# Reshaping a minibinder against a DUF5082 domain-containing protein

The starting design is a helical minibinder of 84 residues that rests its second and third helices against a DUF5082 domain-containing protein. Every structure described here, like every gain, loss or tie, is computed rather than measured.

Target sequence: MKELNTLKSMQETLQKMQGRRHELRSALNIIKGGTQKKFTLHAGDIKFDLCGEMDRGYTYNMKECYNMVKLGLIKGLDKQIDEMEDAIALQKADIILEMQAIQASLNK

Starting binder: SEEEEKKKIEIQARQPNDVVEYLIEIVKKDRKDLQISELVLNVIEAFKENAPDKISKETLKKFEELKKEHEKAVKEQEEKAKKQ

Predicted complex (target, then binder):
């Protein structure tokens, strides 16, 4: 009974990891897909836009910053996804080992 | 006057150094979500790599110190997770 509760907890943890991976992949796809034209940054009541296309007025010079933000987010999300993939693989391996341990226990 | 209009334009047109300083403040204020902090630090790294001449030495020093603080916080969080 304790072994079954442990296995259930490990499977719930895996589901959370897979859900988090999905969220990270979705964010990356949105950023790489290029549908957003700007990033809006907020500091309390102050906001400013980083536009990816030439814009008239005060946001005109922010295209360079937009490109750097986009590149940094892509690189950061790629890294976080890779780390999550490794964590998921380890969790799956741990679940398999626990299942084998339970099976061995039942054969006694 | 011309100088006042230039200053207004410079204030409205955020320079790379201004964006980096702002991003540094975001990381300092939001220290409880280390995954978001890491993403923001990667953004600052992109500025350093692609426009190093547009980031002041003082701002870069702040960034390097912030990276060290973040690495320490990540290690502390990992240590706590192992004890649970």
């Amino acid at each position: 009974m304790k072994e079954l509760n442990t296995l259930k907890s490990m499977q719930e943890t895996l589901q959370k990891m897979q859900g988090r991976r999905h969220e990270l992949r979705s964010a990356l796809n949105i950023i790489k897909g290029g549908t957003q034209k700007k990033f809006t940054l907020h500091a309390g009541d102050i906001k400013f836009d980083l536009c990816g296309e030439m814009d008239r007025g005060y946001t005109y010079n922010m295209k360079e910053c937009y490109n750097m933000v986009k590149l940094g987010l892509i690189k950061g999300l790629d890294k976080q996804i890779d780390e999550m993939e490794d964590a998921i693989a380890l969790q799956k391996a741990d679940i398999i080992l626990e299942m084998q341990a339970i099976q061995a226990s039942l054969n006694k | 006057s011309e100088e006042e209009e230039k200053k207004k334009i410079e204030i409205q047109a955020r320079q790379p150094n201004d964006v980096v300083e702002y991003l540094i403040e975001i990381v300092k204020k939001d220290r409880k979500d280390l995954q978001i902090s890491e993403l923001v630090l990667n953004v600052i790294e992109a500025f350093k790599e692609n426009a190093p001449d547009k980031i002041s030495k003082e701002t870069l020093k702040k960034f390097e110190e912030l990276k060290k603080e973040h690495e320490k916080a990540v290690k502390e969080q990992e240590e706590k997770a192992k004890k649970q």

The binder's third helix lays Leu39, Asn42, Val43 and Phe47 along a target helix, from Cys65 to Gln80, while binder Glu38 and Glu49 pair with target Lys79 and Lys75. From the second helix, Val19 and Tyr22 reach Phe48 on a target strand. Each round makes swaps in the best design so far, the parent sequence.

## Round 1: Asn42Tyr

Asn42, in the third helix, lies against target Gly76. With tyrosine here, predicted binding is higher, and the swap is kept.

Tyr42 touches target Lys75, Gly76 and Lys79, and binder Glu38 gains a hydrogen bond to target Gln80. The ring probably fills the space over the glycine, between the lysines' hydrocarbon stems.

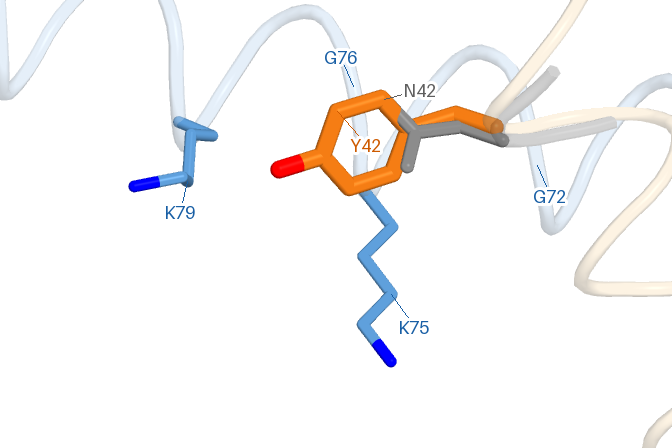
Asn42Tyr beside target Gly72, Lys75, Gly76 and Lys79, with the old side chain gray, the new one orange and target residues blue. In every panel, a dashed line is a polar contact in that particular model; the discussion ignores those that don't recur across predictions.

## Round 2: Tyr42Asp + Val43Ala

Tyr42 covers target Gly76 and its flanking lysines, while Val43 meets target Val69, Gly72 and Leu73. Against this pair, the parent sequence is expected to remain much the better binder.

No reliable pose emerges. Shrinking both side chains may remove too much packing, though their effects cannot be separated here.

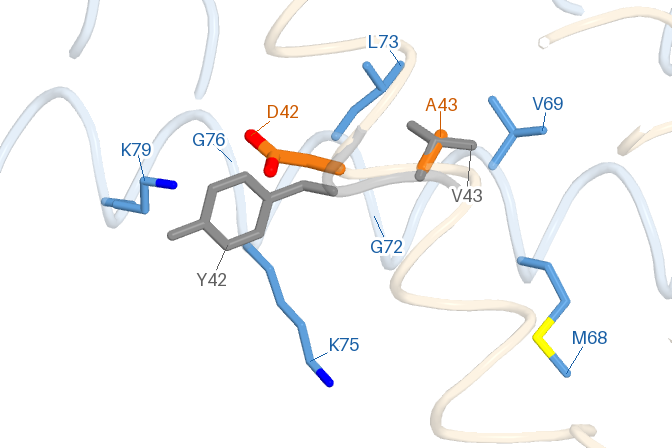
Tyr42Asp + Val43Ala with target Val69, Leu73, Gly76 and Lys79.

## Round 3: Glu38Asp + Tyr42Phe

Glu38 hydrogen-bonds to target Gln80, and Tyr42, a turn away, covers target Gly76. In the prediction, these swaps appear to impair binding severely.

The binder cannot be placed with confidence. Shorter reach at position 38, the missing hydroxyl at 42, or both could be responsible.

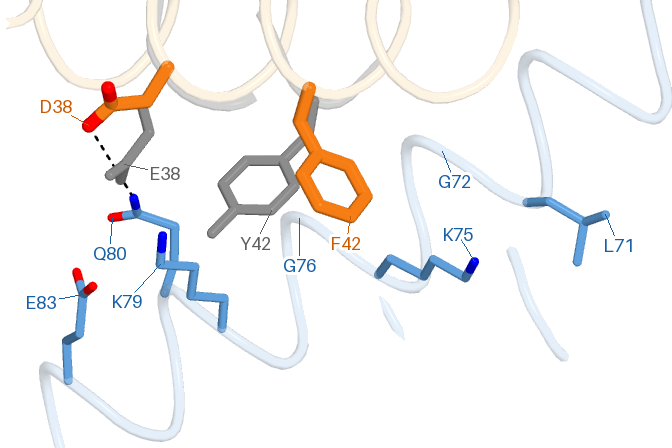
Glu38Asp + Tyr42Phe with target Lys75, Lys79, Gln80 and Glu83.

## Round 4: Gln12Arg + Tyr22Glu + Tyr42Ile

Loop residue Gln12 has no stable partner. Tyr22 touches target Leu41, His42, Ala43 and Phe48 and hydrogen-bonds to nearby backbone, while Tyr42 lies on the target helix. The computed verdict is far worse.

The complex has no dependable arrangement, plausibly because two rings disappear while a charge arrives at a largely nonpolar patch.

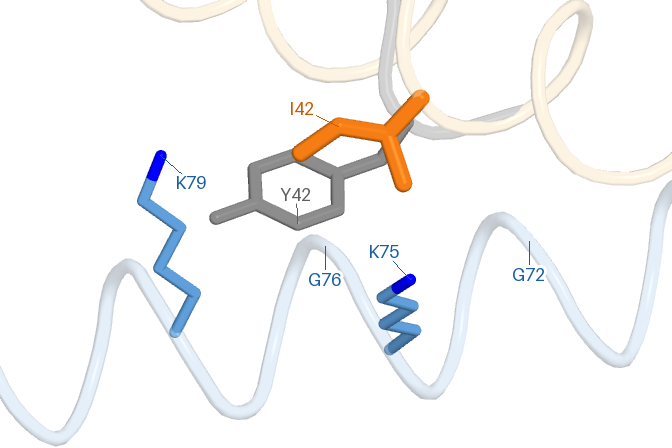
Tyr42Ile with target Gly72, Lys75, Gly76 and Lys79.

## Round 5: Tyr42Phe

This swap removes only the hydroxyl from the ring lying against target Lys75, Gly76 and Lys79. It counts as a heavy loss for predicted binding.

Again no trustworthy pose forms, so this swap alone could account for round 3. The hydroxyl seems important, but the parent's contacts show no hydrogen bond to explain why.

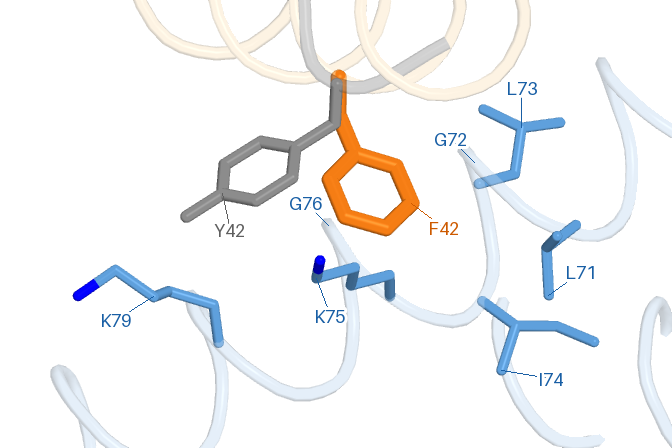
Tyr42Phe laid onto the earlier design's pose, with target Lys75, Gly76 and Lys79.

## Round 6: Lys7Ile + Tyr42His

Lys7, in a loop, makes no lasting contact, whereas Tyr42 spans target Lys75, Gly76 and Lys79. For this pair, modelled binding is lower.

Ile7 is also unengaged, His42 reaches only target Gly76, and binder Tyr22 loses target Ala43. The smaller ring probably covers too little of the lysine stems.

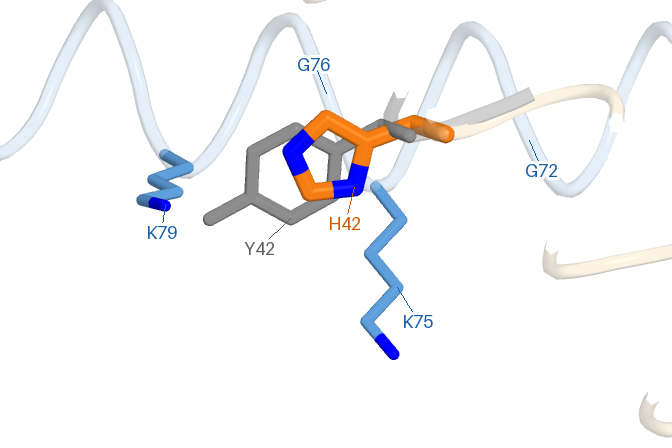
Tyr42His with target Gly72, Lys75, Gly76 and Lys79.

## Round 7: Lys8Glu + Tyr22Ile + Ile26Ala

Loop residue Lys8 has no regular partner. In the second helix, Tyr22 spreads across the target strands and Ile26 touches target His42. With these swaps, the parent sequence is predicted to be outperformed, so all three carry forward.

Ile22 retains only target Phe48, and neither Glu8 nor Ala26 makes steady contact. These sparser contacts do not explain the gain.

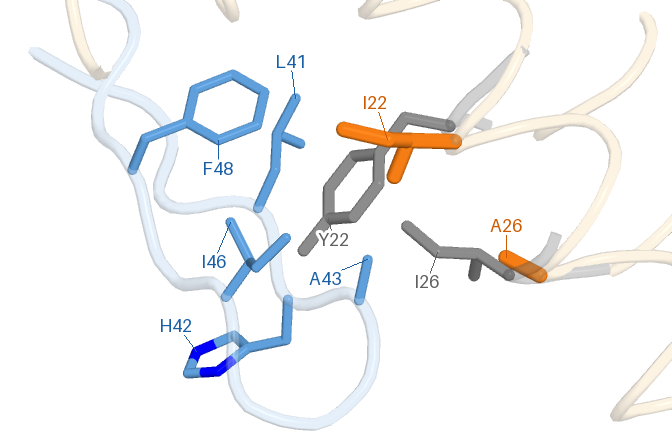
Tyr22Ile + Ile26Ala with target Leu41, His42, Ala43 and Phe48.

## Round 8: Glu38Asn + Lys54Asn

Glu38 forms a salt bridge with target Lys79, and loop residue Lys54 forms another with target Glu64. The swaps appear to weaken computed binding.

Both bridges vanish, although Asn38 still hydrogen-bonds to target Gln80. The binder shifts, bringing its Gln12 to target Tyr58 and Thr59 and taking its Val19 off target Leu50. The lost charge pairs probably outweigh any relief of repulsion from target Glu83.

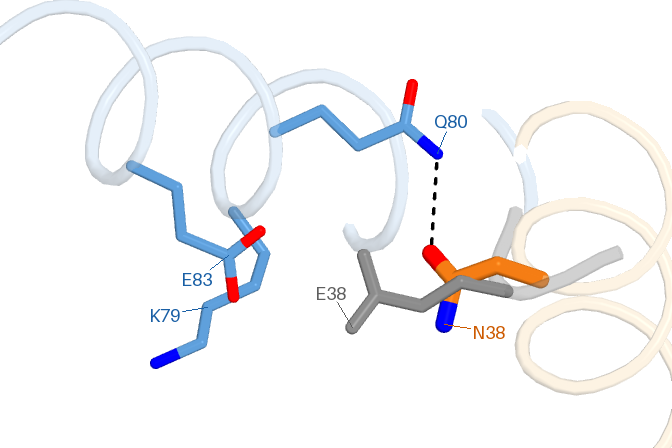
Glu38Asn with target Lys79, Gln80 and Glu83.

## Round 9: Ala13Gly + Pro16Phe

Loop residue Ala13 grazes target Phe48, and Pro16, in the second helix, rests on target Cys65. The prediction comes out worse.

Phe16 reaches target Glu64, Cys65 and Met68, but Gly13 loses contact and binder Val19 leaves target Cys65. Removing a proline while adding a glycine may loosen the backbone.

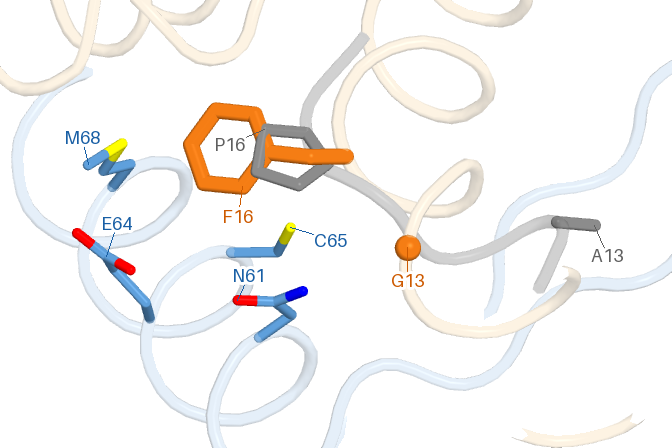
Ala13Gly + Pro16Phe with target Asn61, Glu64, Cys65 and Met68.

## Round 10: Arg14Lys + Ile22Leu + Gln35Glu

Loop residue Arg14 lies against target Phe48 and Met62, Ile22 shares that Phe48, and Gln35, in the third helix, has a backbone hydrogen bond with target Gln80. The set is about neutral for predicted binding and is not adopted.

Leu22 adds target Ala43 and Glu35 pairs with target Arg20, but Lys14 only brushes target Met62 and binder Gln15 loses its bond to target Asn61. Gains and losses may cancel.

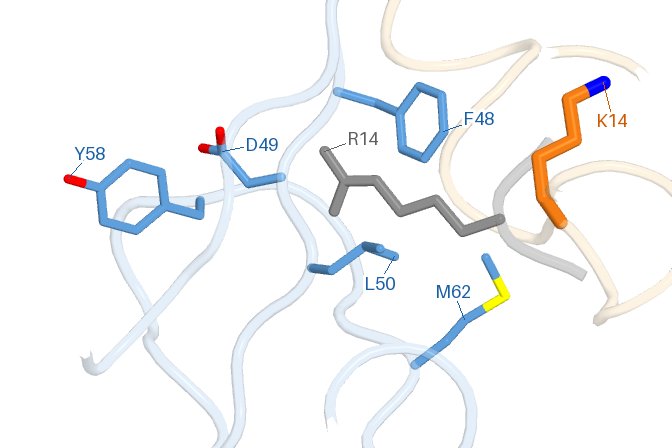
Arg14Lys with target Phe48, Tyr58 and Met62.

## Round 11: Arg14Lys + Leu39Ile

Arg14 contacts target Phe48 and Met62, while Leu39 nestles among target Gly76, Leu77 and Gln80. For these swaps, expected binding is much lower.

The binder moves, leaving Lys14 unengaged and Ile39 skimming target Gly72 and Leu73. Isoleucine branches close to the backbone and may fit poorly here, though it is not tested alone.

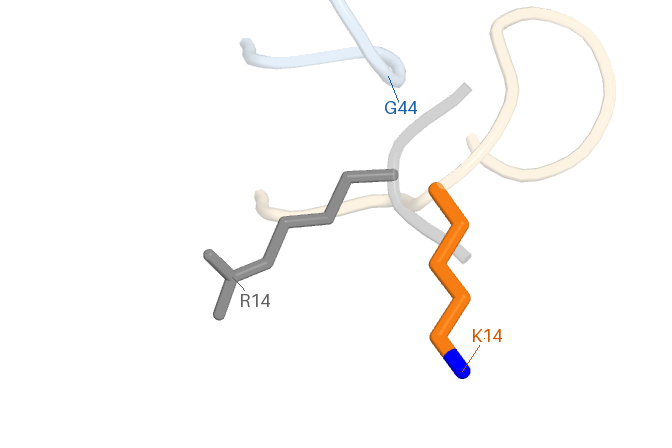
Arg14Lys near target Gly44, with the old binder laid onto the new pose.

## Round 12: Arg14Gln + Pro16Leu + Val43Leu

Arg14 meets target Phe48 and Met62, Pro16 meets target Cys65, and Val43 faces target Val69, Gly72 and Leu73. The parent sequence is predicted to stay far ahead of this variant.

No convincing pose is found. Leu43 may crowd the closely apposed helices, but either accompanying swap could contribute.

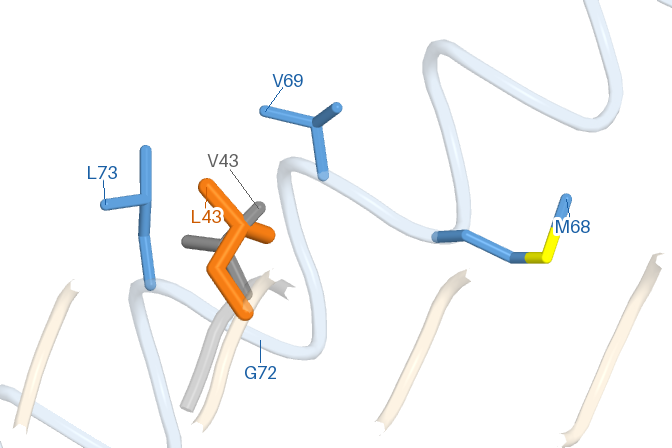
Val43Leu with target Met68, Val69, Gly72 and Leu73.

## Round 13: Arg14Phe + Gln35Thr

Arg14 leans on target Phe48 and Met62, and Gln35 has its backbone bond with target Gln80. The pair appears to reduce modelled binding greatly.

Phe14 keeps target Phe48 but not Met62, and Thr35 preserves the backbone bond. So modest a change in contacts leaves the large drop unexplained.

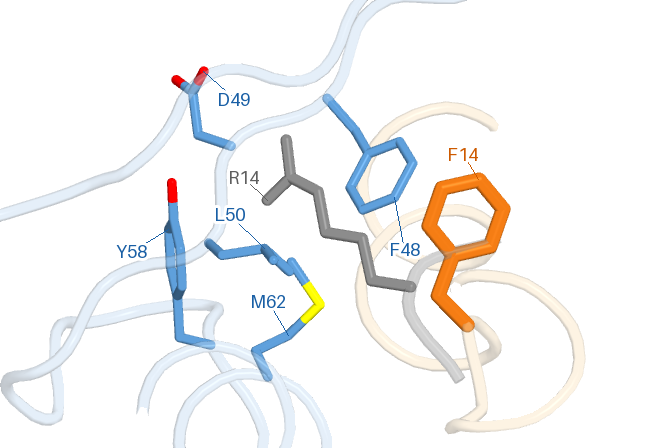
Arg14Phe with target Phe48, Leu50 and Met62.

## Round 14: Arg14Lys

Only Arg14, the neighbor of target Phe48 and Met62, changes here. The computed result is about the same, and the parent sequence stays.

Lys14 merely grazes target Asn61, while binder Ile11 picks up target Phe48. Arginine's packing thus seems replaceable, which points toward Leu39Ile as the trouble in round 11.

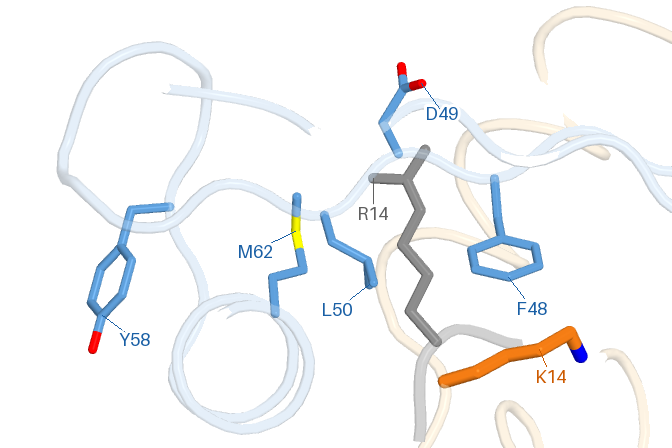
Arg14Lys with target Phe48, Asp49, Tyr58 and Met62.

## Round 15: Arg14Lys + Val43Ala

Arg14 touches target Phe48 and Met62, and Val43 presses against target Val69, Gly72 and Leu73. This pair is a winner for predicted binding, and both swaps enter the parent sequence.

The pose shifts, and binder Ala43 keeps only target Val69. Binder Glu8 now hydrogen-bonds to target His42, and binder Ile9 pairs backbone to backbone with target Asp45 and Lys47. Since Arg14Lys alone is neutral, the alanine likely makes the difference, perhaps by letting the binder reseat. Tyr42Asp becomes the stronger suspect in round 2.

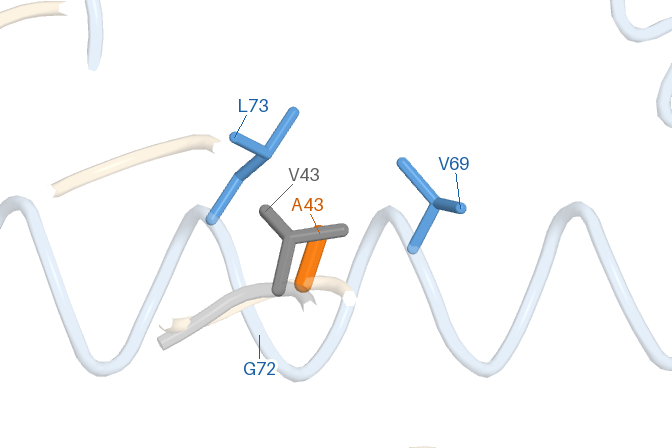
Val43Ala with target Val69, Gly72 and Leu73.

## Round 16: Glu5Arg + Gln35Glu

Glu5, in the first helix, has no steady contact, while Gln35 now hydrogen-bonds to target Arg20 as well as Gln80. For this pair, predicted binding is far lower.

No pose is reliable enough to show why. Glu35 is tolerated in round 10, so the cause may be the charge reversal at position 5 or the altered parent.

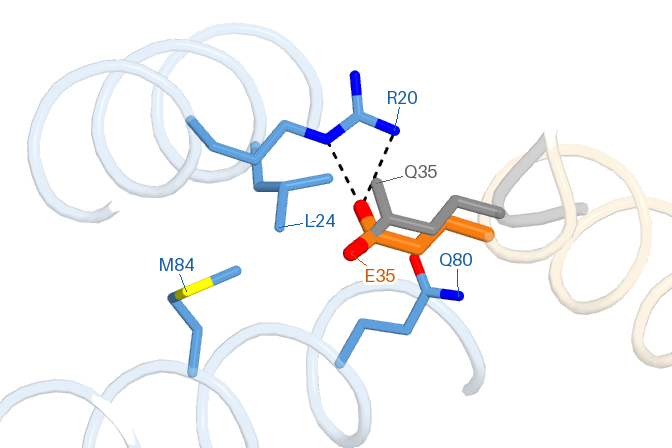
Gln35Glu with target Arg20, Leu24, Gln80 and Met84.

## Round 17: Phe47Leu

Phe47, in the third helix, covers target Cys65, Met68 and Val69. If leucine replaces it, the parent sequence is expected to be the better binder.

Leu47 touches the same residues and some packing appears elsewhere, but binder Ala46 and Ala51 leave target Met68, and binder Glu49 loses target Lys75. The larger ring probably keeps this end of the helix seated.

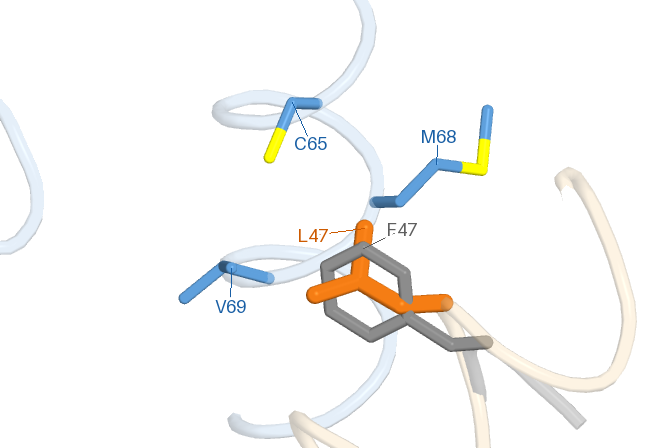
Phe47Leu with target Cys65, Met68 and Val69.

## Round 18: Ile9Thr + Gln15Ser

In the binder's loop, Ile9 bonds through its backbone to target Asp45 and Lys47, and Gln15 lightly touches target Met62. The swaps appear to leave computed binding about level and are not kept.

The same contacts persist, probably because they depend little on either side chain.

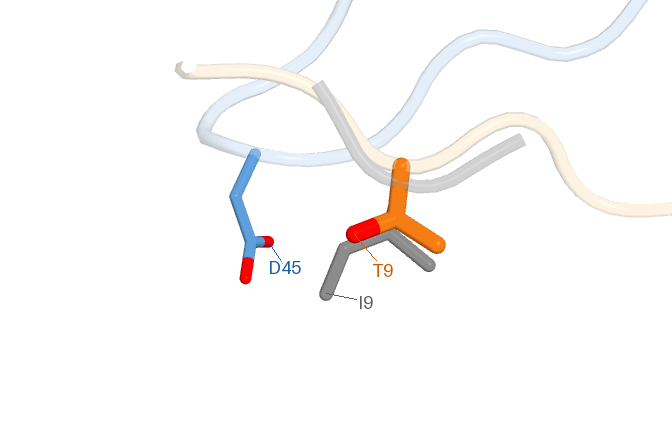
Ile9Thr with target Asp45.

## The final design and what the target favors

The best design comes from round 15 and is predicted to bind far better than the start. It carries Lys8Glu + Arg14Lys + Tyr22Ile + Ile26Ala + Asn42Tyr + Val43Ala.

Final binder: SEEEEKKEIEIQAKQPNDVVEILIEAVKKDRKDLQISELVLYAIEAFKENAPDKISKETLKKFEELKKEHEKAVKEQEEKAKKQ

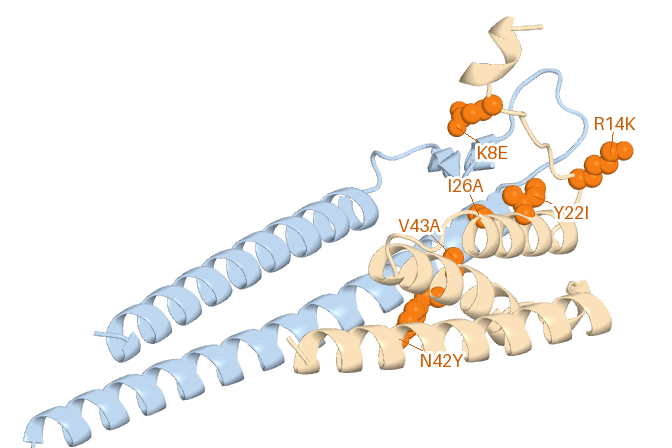
The final complex, with the target pale blue, the binder pale orange and side chains that differ from the start as orange spheres.

The predictions favor a binder helix fitted closely over target Gly72 and Gly76, with leucine at binder position 39, tyrosine at 42, a small alanine at 43 and phenylalanine at 47. Glutamates at 38 and 49 complement target Lys79 and Lys75. Alongside, binder Pro16, Val19 and Ile22 supply nonpolar packing around target Cys65 and Phe48, and the loop at positions 9 to 11 pairs its backbone with the target's.

The predictions disfavor replacing Tyr42, even with phenylalanine, and reducing Phe47 to leucine. On the less direct evidence of combined swaps, they also discourage isoleucine at 39, extra bulk at 43, replacing Pro16, and removing the charges at 38 and 54 together.